The target was a transposase with this sequence: MNHQHQDERFRIREAMDRLLAGQATTSNGSLTVVALAVEAGVHRMALQRRHADLKNEFYERVRNETQQIPETERRLRETVTKLRKTLANKEAELEELRQRVTLLTLAGAVLTQKKDPTPEPPPAPDNVVPFRPSSC

The starting binder was an antibody Fv, numbered sequentially along each chain: VH: EVQLQESGAELMKPGASVKISCKATGYIFTYDSLEWIKQRPGHSLEWIGEIEPADGEPYYNEKVKGKVTFTADASSNTAYMQLSSLTSEDSAVYYCARLTGDDDYWGQGTTLTVSS VL: DIELTQSPATLSVTPGDSVSLSCRASQSVYDDLHWYQQKSHESPRLLIKYADELASGIPSRFSGSGSGTDFTLSINSVETEDFGVYFCQQDYGYELTFGGGTKLDIK

A model of the two together, with the target as the first chain:
């Protein structure tokens, strides 16, 4: 099975080189995933799934050689920038709210601490990895 | 994050046509194919086909050839599936999906109901 | 096209049980077999990719095995959130195909 996949990958690389060189043998020579599959003698689905990295490499080479404008890539970069900024704003809002919850929790603890405080000694480890959560 | 947002539920009469959209965000739209998958109530998933946005080529399951048409608009990062000559057998949830074998992303599904 | 046959159609278990679900392909798909979970009114969720690789965010109680024509999804110590329908799916051939599903129910 993995040997079958490695043989397929070899044929795909060879077919890619032929198509980009204009030297198609078994396909119509168009620079498409269907033509690459025919030229390589693999199922189209192999290029969509288990060899998707080779398909992406093929289209990257096609784009570089045909000077195709990556308008979709530009829009995706803009979208990622917007989403990252929104995420940062939401994280800042969450951190602010967490600080408010912490302050309100501390204020509540002070208001309920009219009773004697309970001492809570943590264990001091010698060469053990001690962990003692505070009980309160 | 990759998101696939489908158009809303549709109620249609037999013989009509419908167009379902799938808007993609969070990845380079032309890098991966979009799959269309049908699920009738109480049934398994049925692959309808795919569109390769990089070259605009659709590929259809042989069983649905002539029923569906796939298109893609790279300027809006949106794929479309049109179903024609609707019958009750077309009543289903329709998913668009990006199935790369590393990460899968599914739309929320579009429910199509065809009733007279 | 490549047919995937899942068995059993329904499997009734108690939480804590360990289960195995079967998927058989009509011809070899090598390890190009994936498993999905679908809960009621939800999109499918990928569990196992390439027969035995755990998908991102999936609990380790799920595992997959097999190659060629016979595949197994195993759930060690089923939890209440695991009930739903499980599908196998192949992408070796010309077309994607899914199995008929195995429904995992509370006994």
């Amino acid at each position: 099975m993995n040997h079958q996949h490695q043989d397929e990958r070899f044929r795909i690389r060879e077919a890619m080189d032929r198509l980009l060189a204009g030297q198609a043998t078994t396909s119509n020579g168009s620079l498409t995933v269907v033509a690459l599959a025919v030229e390589a003698g693999v199922h189209r689905m192999a290029l969509q799934r288990r060899h998707a990295d080779l398909k992406n490499e093929f289209y990257e080479r096609v784009r570089n050689e045909t000077q195709q404008i990556p308008e979709t890539e530009r829009r995706l970069r803009e979208t990622v920038t917007k989403l990252r900024k929104t995420l940062a704003n939401k994280e800042a809002e969450l951190e602010e709210l967490r600080q408010r919850v912490t302050l309100l929790t501390l204020a509540g603890a002070v208001l309920t601490q009219k009773k004697d405080p309970t001492p809570e000694p943590p264990p001091a480890p010698d060469n053990v990895v001690p962990f003692r959560p505070s009980s309160c | 994050e990759v998101q696939l947002q489908e158009s809303g539920a549709e109620l249609m009469k037999p013989g009509a046509s419908v167009k379902i959209s799938c808007k993609a965000t969070g990845y380079i739209f032309t890098y991966d194919s979009l799959e269309w998958i049908k699920q009738r109530p109480g049934h398994s998933l049925e692959w309808i086909g795919e569109i390769e946005p990089a070259d605009g080529e659709p590929y259809y399951n042989e069983k649905v050839k002539g029923k569906v048409t796939f298109t893609a608009d790279a300027s809006s990062n949106t794929a479309y599936m049109q179903l024609s000559s609707l019958t009750s057998e077309d009543s289903a949830v329709y998913y668009c999906a990006r199935l790369t074998g590393d990460d899968d992303y599914w739309g929320q599904g579009t429910t199509l109901t065809v009733s007279s | 096209d490549i047919e995937l046959t899942q068995s059993p159609a329904t499997l009734s278990v108690t939480p804590g049980d360990s289960v195995s679900l079967s998927c058989r392909a009509s011809q070899s798909v090598y390890d190009d077999l994936h498993w999905y979970q679908q809960k009621s009114h939800e999109s499918p969720r990928l569990l196992i990719k390439y027969a035995d690789e755990l998908a991102s965010g999936i609990p380790s109680r799920f595992s997959g095995s097999g190659s060629g024509t016979d595949f197994t999804l195993s759930i060690n110590s089923v939890e209440t959130e695991d009930f739903g329908v499980y599908f196998c799916q192949q992408d070796y051939g010309y077309e994607l195909t899914f199995g008929g599903g195995t429904k995992l129910d509370i006994k």

All structures and outcomes described here were computed, and none was measured experimentally.

The first variant combined heavy-chain Y31F and L99I with light-chain D91N. The starting design could not be placed reliably on the target, so the old residues' contacts were unknown. Predicted binding was weaker, and the starting design remained the incumbent, the best so far. The variant's placement was also uncertain and offered no explanation.

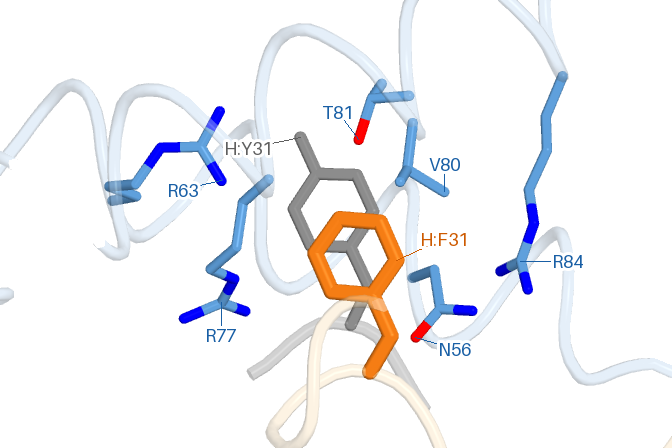
Heavy-chain Y31F is shown with the old side chain gray, the new one orange, and target N56, R63, R77, V80, T81 and R84 blue. Dashes in these pictures mark polar contacts in a single prediction; the text counts only contacts that most of the models share.

Variant 2 made the swaps heavy-chain A54I and D55H and light-chain H34R, again without known prior contacts. Computed binding was essentially unchanged, and the swaps were not kept. Heavy-chain H55 rested against target Y59, while the other new residues found no consistent partner.

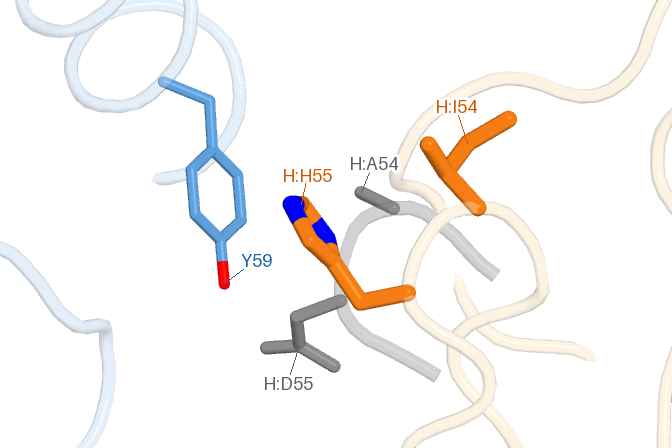
Heavy-chain D55H and A54I appear with target Y59, the old binder superimposed on the new pose.

Variant 3 brought heavy-chain D32F and light-chain Y92V and L96F into the starting design. It came out behind in the prediction, with no dependable structure to suggest why.

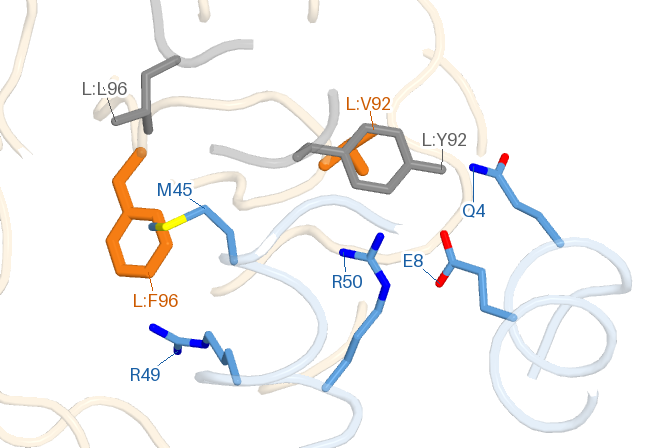
Light-chain Y92V and L96F are drawn with target Q4, E8, M45, R49 and R50.

Variant 4 carried only heavy-chain E57T, in CDR-H2. Predicted binding stayed about level and the binding geometry remained unresolved, so the incumbent stood.

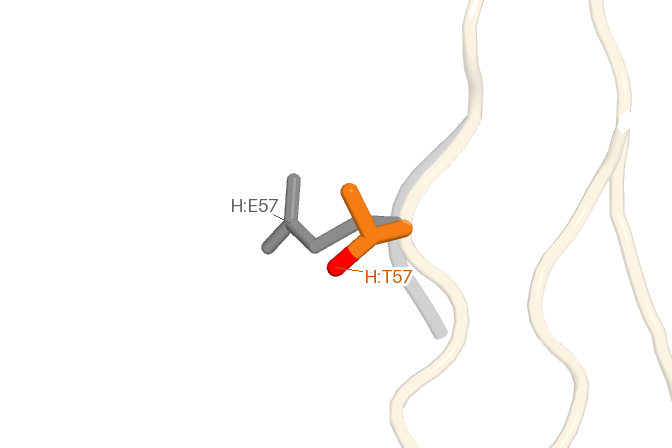
Heavy-chain E57T is shown with the old binder overlaid on the new pose and no target residue near enough to draw.

Variant 5 joined heavy-chain Y27E and D55Y to light-chain D32E. Computed binding went down, and neither complex was defined well enough to reveal a cause.

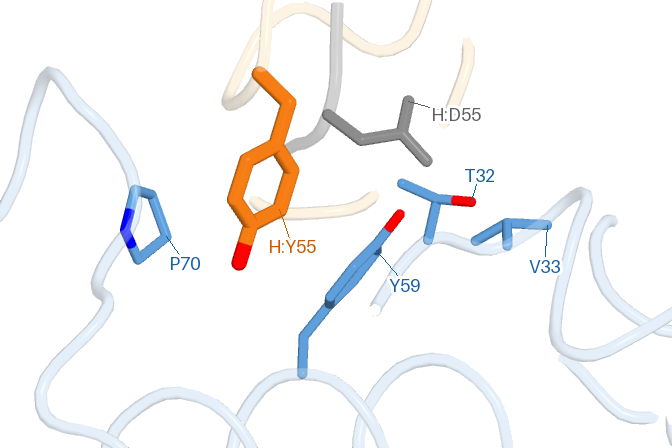
Heavy-chain D55Y appears with target T32, V33, Y59 and P70.

Variant 6 carried only heavy-chain E52Q, replacing a CDR-H2 acid of unknown contacts with a neutral amide. The swap was predicted to improve binding, and this variant became the incumbent. The Fv now adopted a defined position, with heavy-chain Q52 against target V34. Removing a charge probably made it less costly to sit beside that hydrophobic side chain.

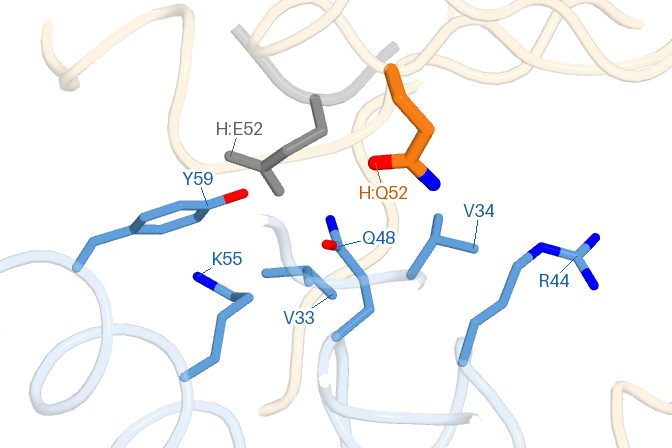
Heavy-chain E52Q is shown with target V33, V34, R44, Q48, K55 and Y59.

Variant 7 combined heavy-chain G101P with light-chain Y50F and D91E. The glycine had grazed target Q48 and R49. The tyrosine had lain against target R49 and R50, hydrogen-bonding to the latter's backbone, and the aspartate had touched target M45 and formed a salt bridge with R49. Predicted binding was far weaker, and no reliable placement survived. Proline may have distorted CDR-H3, or the lost tyrosine hydroxyl may have mattered, but the effects could not be separated.

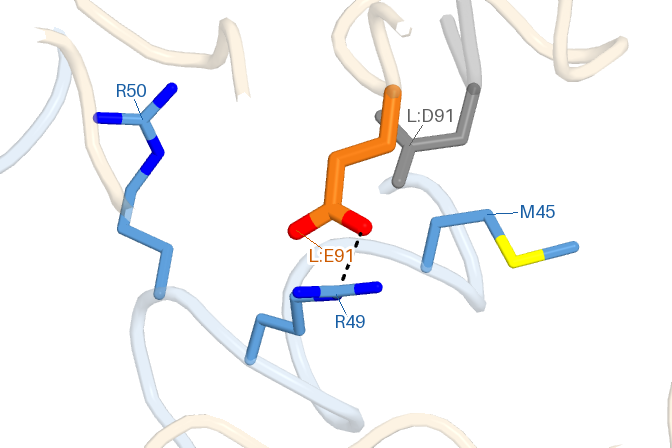
Light-chain D91E is drawn with target M45, R49 and R50.

Variant 8 comprised heavy-chain Y31F and light-chain D91N and Y92W. Heavy-chain Y31 had contacted target Y59 and hydrogen-bonded to E60 and, through its backbone, K55. Light-chain D91 had paired with target R49, and the light-chain Y92 backbone had bonded to target H43. Computed binding went down sharply. The complex became uncertain, possibly because a hydroxyl and a negative charge were removed together.

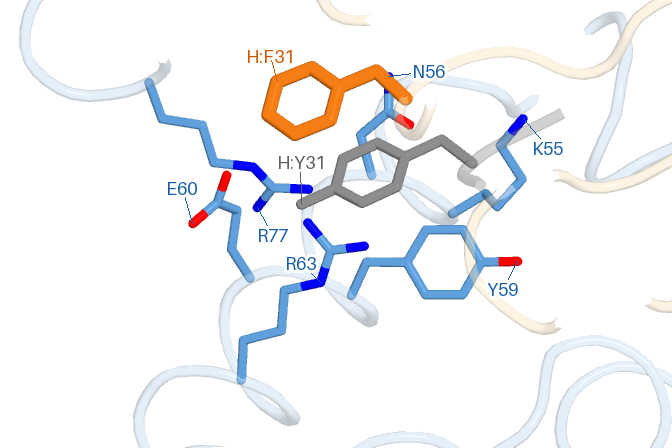
Heavy-chain Y31F appears with target K55, N56, Y59, E60, R63 and R77.

Variant 9 introduced heavy-chain D104S and light-chain Y50T and Y92F. The aspartate had formed a salt bridge with target R49, while the tyrosines had engaged target R49, R50 and H43. The variant came out behind in the prediction. Neither the serine nor the threonine held a contact, and the phenylalanine only brushed target Q4 and R50. Light-chain Y30 gained a hydrogen bond to target Q4, but light-chain D31 lost its salt bridge to target R50. A looser hold on the two arginines was the likely cost.

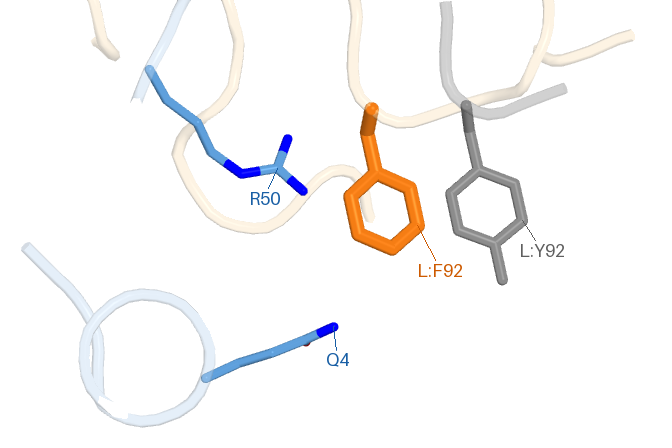
Light-chain Y92F is shown with target Q4 and R50.

Variant 10 made the heavy-chain swaps Y31R, E50D and A54E. The tyrosine had engaged target K55, Y59 and E60, the glutamate had paired with target R44, and the alanine had touched target Y59. Computed binding went up, and all three swaps entered the incumbent. Heavy-chain R31 kept the tyrosine's contacts except that with target E60, and heavy-chain D50 preserved the salt bridge. Heavy-chain E54 lay against target T32 and Y59 and hydrogen-bonded to Y59 and the V33 backbone. These added bonds plausibly helped, although this comparison isolated no single swap.

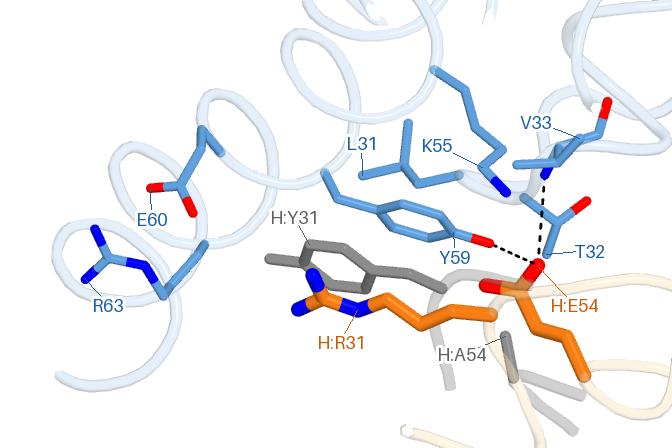
Heavy-chain Y31R and A54E are drawn with target T32, V33, K55, Y59 and E60.

Variant 11 carried only heavy-chain E54G, removing the side chain that reached target T32, V33 and Y59. It came out far behind in the prediction. Glycine made no lasting contact, and heavy-chain Q52 and D55 both lost target V34, suggesting that the glutamate had anchored the surrounding loop.

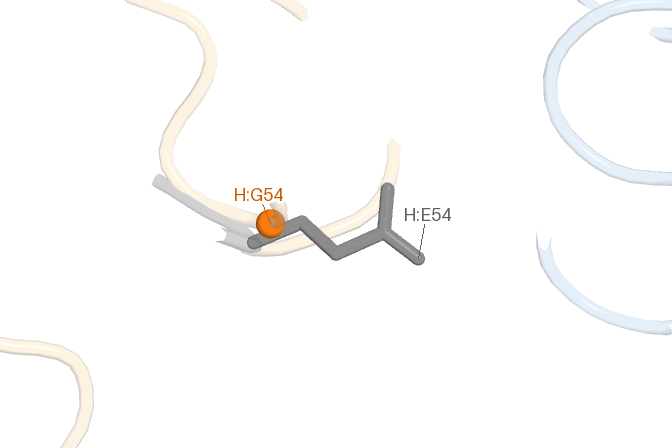
Heavy-chain E54G is shown with the old binder overlaid on the new pose and no target residue within drawing range.

Variant 12 combined heavy-chain E57T and P58A with light-chain D91E. Heavy-chain E57 had touched target V34 and bonded through its backbone to target R44, which the proline only skimmed. The aspartate had paired with target R49 and made a backbone hydrogen bond to R50. Predicted binding was stronger, making this the incumbent. The threonine still touched target V34, and the alanine had no regular partner. Light-chain E91 kept the salt bridge, packed along target R49 and bonded through its backbone to target H43. Its longer reach may have suited the arginine, and less charge beside target V34 may also have helped. Both E57T and D91E had appeared earlier without a gain, so any benefit seemed to depend on context.

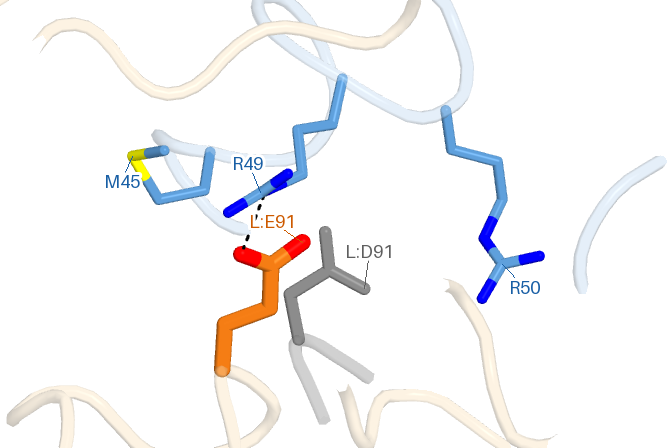
Light-chain D91E appears with target M45, R49 and R50.

Variant 13 introduced heavy-chain E54Y, D55Y and G101L. Between them, the acids had hydrogen-bonded to target T32, V33 and Y59, while the glycine had bonded backbone to backbone with target Q48. The swaps were predicted to impair binding severely. No trustworthy complex emerged, perhaps because bulky residues fitted poorly at these close polar contacts.

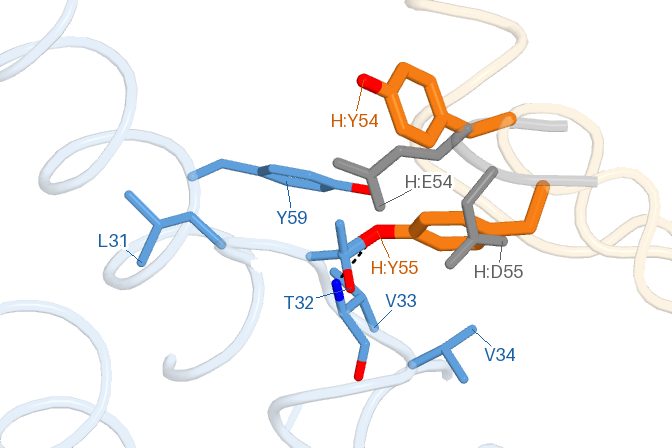
Heavy-chain E54Y and D55Y are shown with target L31, T32, V33, V34 and Y59.

Variant 14 comprised heavy-chain T30N, D50R and G101A. The old residues had, respectively, grazed target Y59, paired with R44 and bonded to the Q48 backbone. Computed binding went down steeply, and the Fv's position became uncertain. Repulsion between the new arginine and target R44 was a plausible cause, as was reduced backbone freedom in CDR-H3.

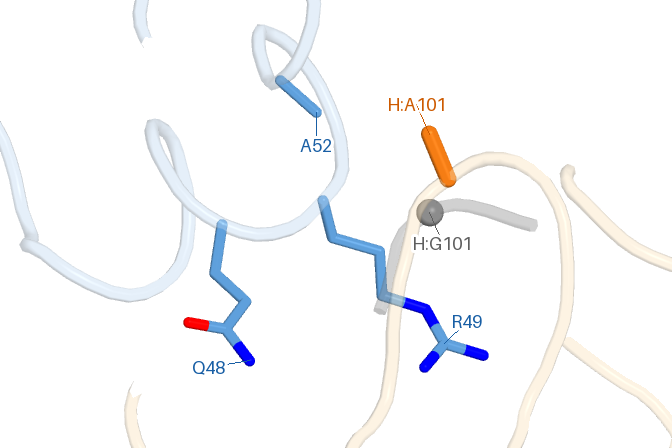
Heavy-chain G101A is drawn with target Q48, R49 and A52.

Variant 15 made the heavy-chain swaps R31F, E54Y and L99Q. The arginine had contacted target K55 and Y59, the glutamate target T32, V33 and Y59, and the leucine target M45 and Q48. Predicted binding was much weaker, and the Fv shifted. The phenylalanine spread across target N56, Y59 and E60, the tyrosine kept only packing against target Y59, and the glutamine bonded to target R49. Heavy-chain D32 and S33 let go of target Q48. The new contacts apparently could not replace the lost hydrogen bonds.

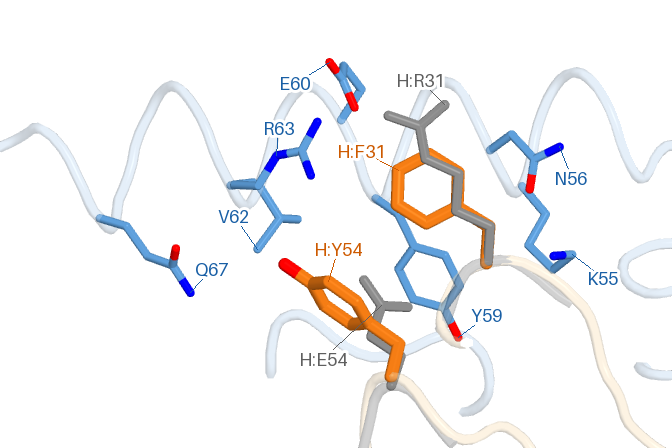
Heavy-chain R31F and E54Y appear with target K55, N56, Y59 and E60, the old binder superimposed on the new pose.

Variant 16 joined heavy-chain S33D and L99F to light-chain Y94W. The serine had hydrogen-bonded to target Q48 through both side chain and backbone, the leucine had contacted target M45 and Q48, and the tyrosine backbone had bonded to target R44. This combination came out behind in the prediction. The aspartate gained a salt bridge to target R44 but lost the side-chain bond to Q48. The phenylalanine added contact with target R49, and the tryptophan touched target H43 instead of R44. Heavy-chain E54 and T100 lost bonds to target V33 and R49, respectively, suggesting that the larger residues disturbed the fit.

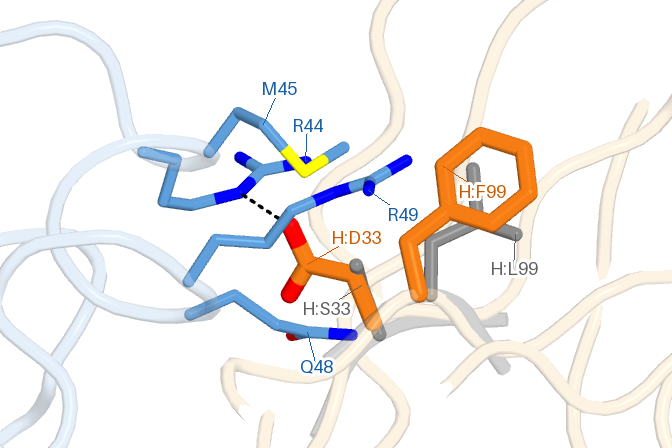
Heavy-chain L99F and S33D are shown with target R44, M45, Q48 and R49.

Variant 17 carried only heavy-chain T100E, at a CDR-H3 residue whose backbone had bonded to target R49. The swap was predicted to impair binding. The glutamate formed a salt bridge with target K55, but the original bond disappeared, as did backbone bonds from heavy-chain R31 and L99 to target K55 and Q48. Reaching the lysine probably pulled the loops out of register.

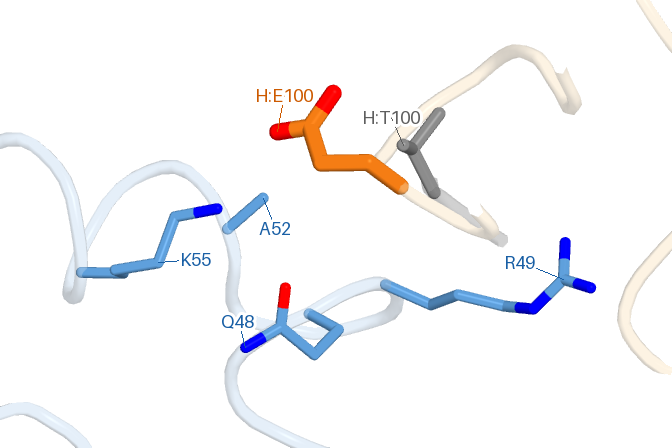
Heavy-chain T100E is drawn with target Q48, R49, A52 and K55.

Variant 12 was the best design overall, with a confidently modelled interface and far stronger predicted binding than the start. It carried heavy-chain Y31R, E50D, E52Q, A54E, E57T and P58A and light-chain D91E.

Its sequence was: VH: EVQLQESGAELMKPGASVKISCKATGYIFTRDSLEWIKQRPGHSLEWIGDIQPEDGTAYYNEKVKGKVTFTADASSNTAYMQLSSLTSEDSAVYYCARLTGDDDYWGQGTTLTVSS VL: DIELTQSPATLSVTPGDSVSLSCRASQSVYDDLHWYQQKSHESPRLLIKYADELASGIPSRFSGSGSGTDFTLSINSVETEDFGVYFCQQEYGYELTFGGGTKLDIK

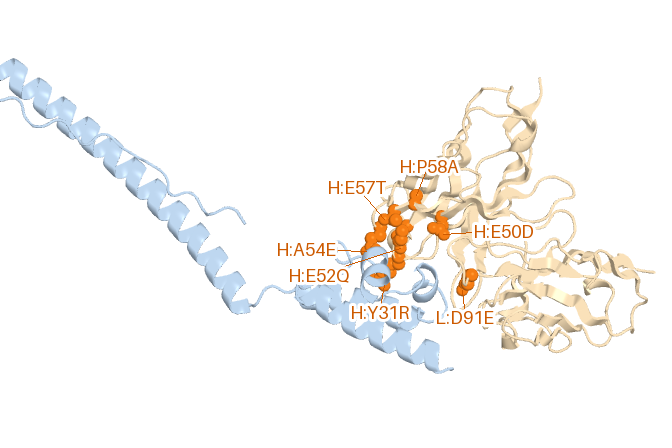
The whole final complex is shown with the target pale blue, the binder pale orange and side chains that differ from the start as orange spheres.

Overall, the predictions favored acids facing the target's basic residues: heavy-chain D50 at target R44, heavy-chain D104 and light-chain E91 at target R49, light-chain D31 and D32 at target R50, and heavy-chain D32 at target K55. Light-chain Y50 added aromatic packing against target R49 and R50, and heavy-chain L99 covered target M45. Single swaps gave the clearest support for neutral heavy-chain Q52 beside target V34, and for heavy-chain E54 reaching target Y59 and the V33 backbone. Around target Q48 and R49, the favored design kept small residues, heavy-chain S33, T100 and G101, whose backbones formed hydrogen bonds. Combined swaps argued, less directly, against aromatics at heavy-chain 54, 55 and 99, a positive charge at heavy-chain 50, and replacing heavy-chain G101 or light-chain Y50. The predictions also disfavored extra salt bridges gained at the expense of existing hydrogen bonds.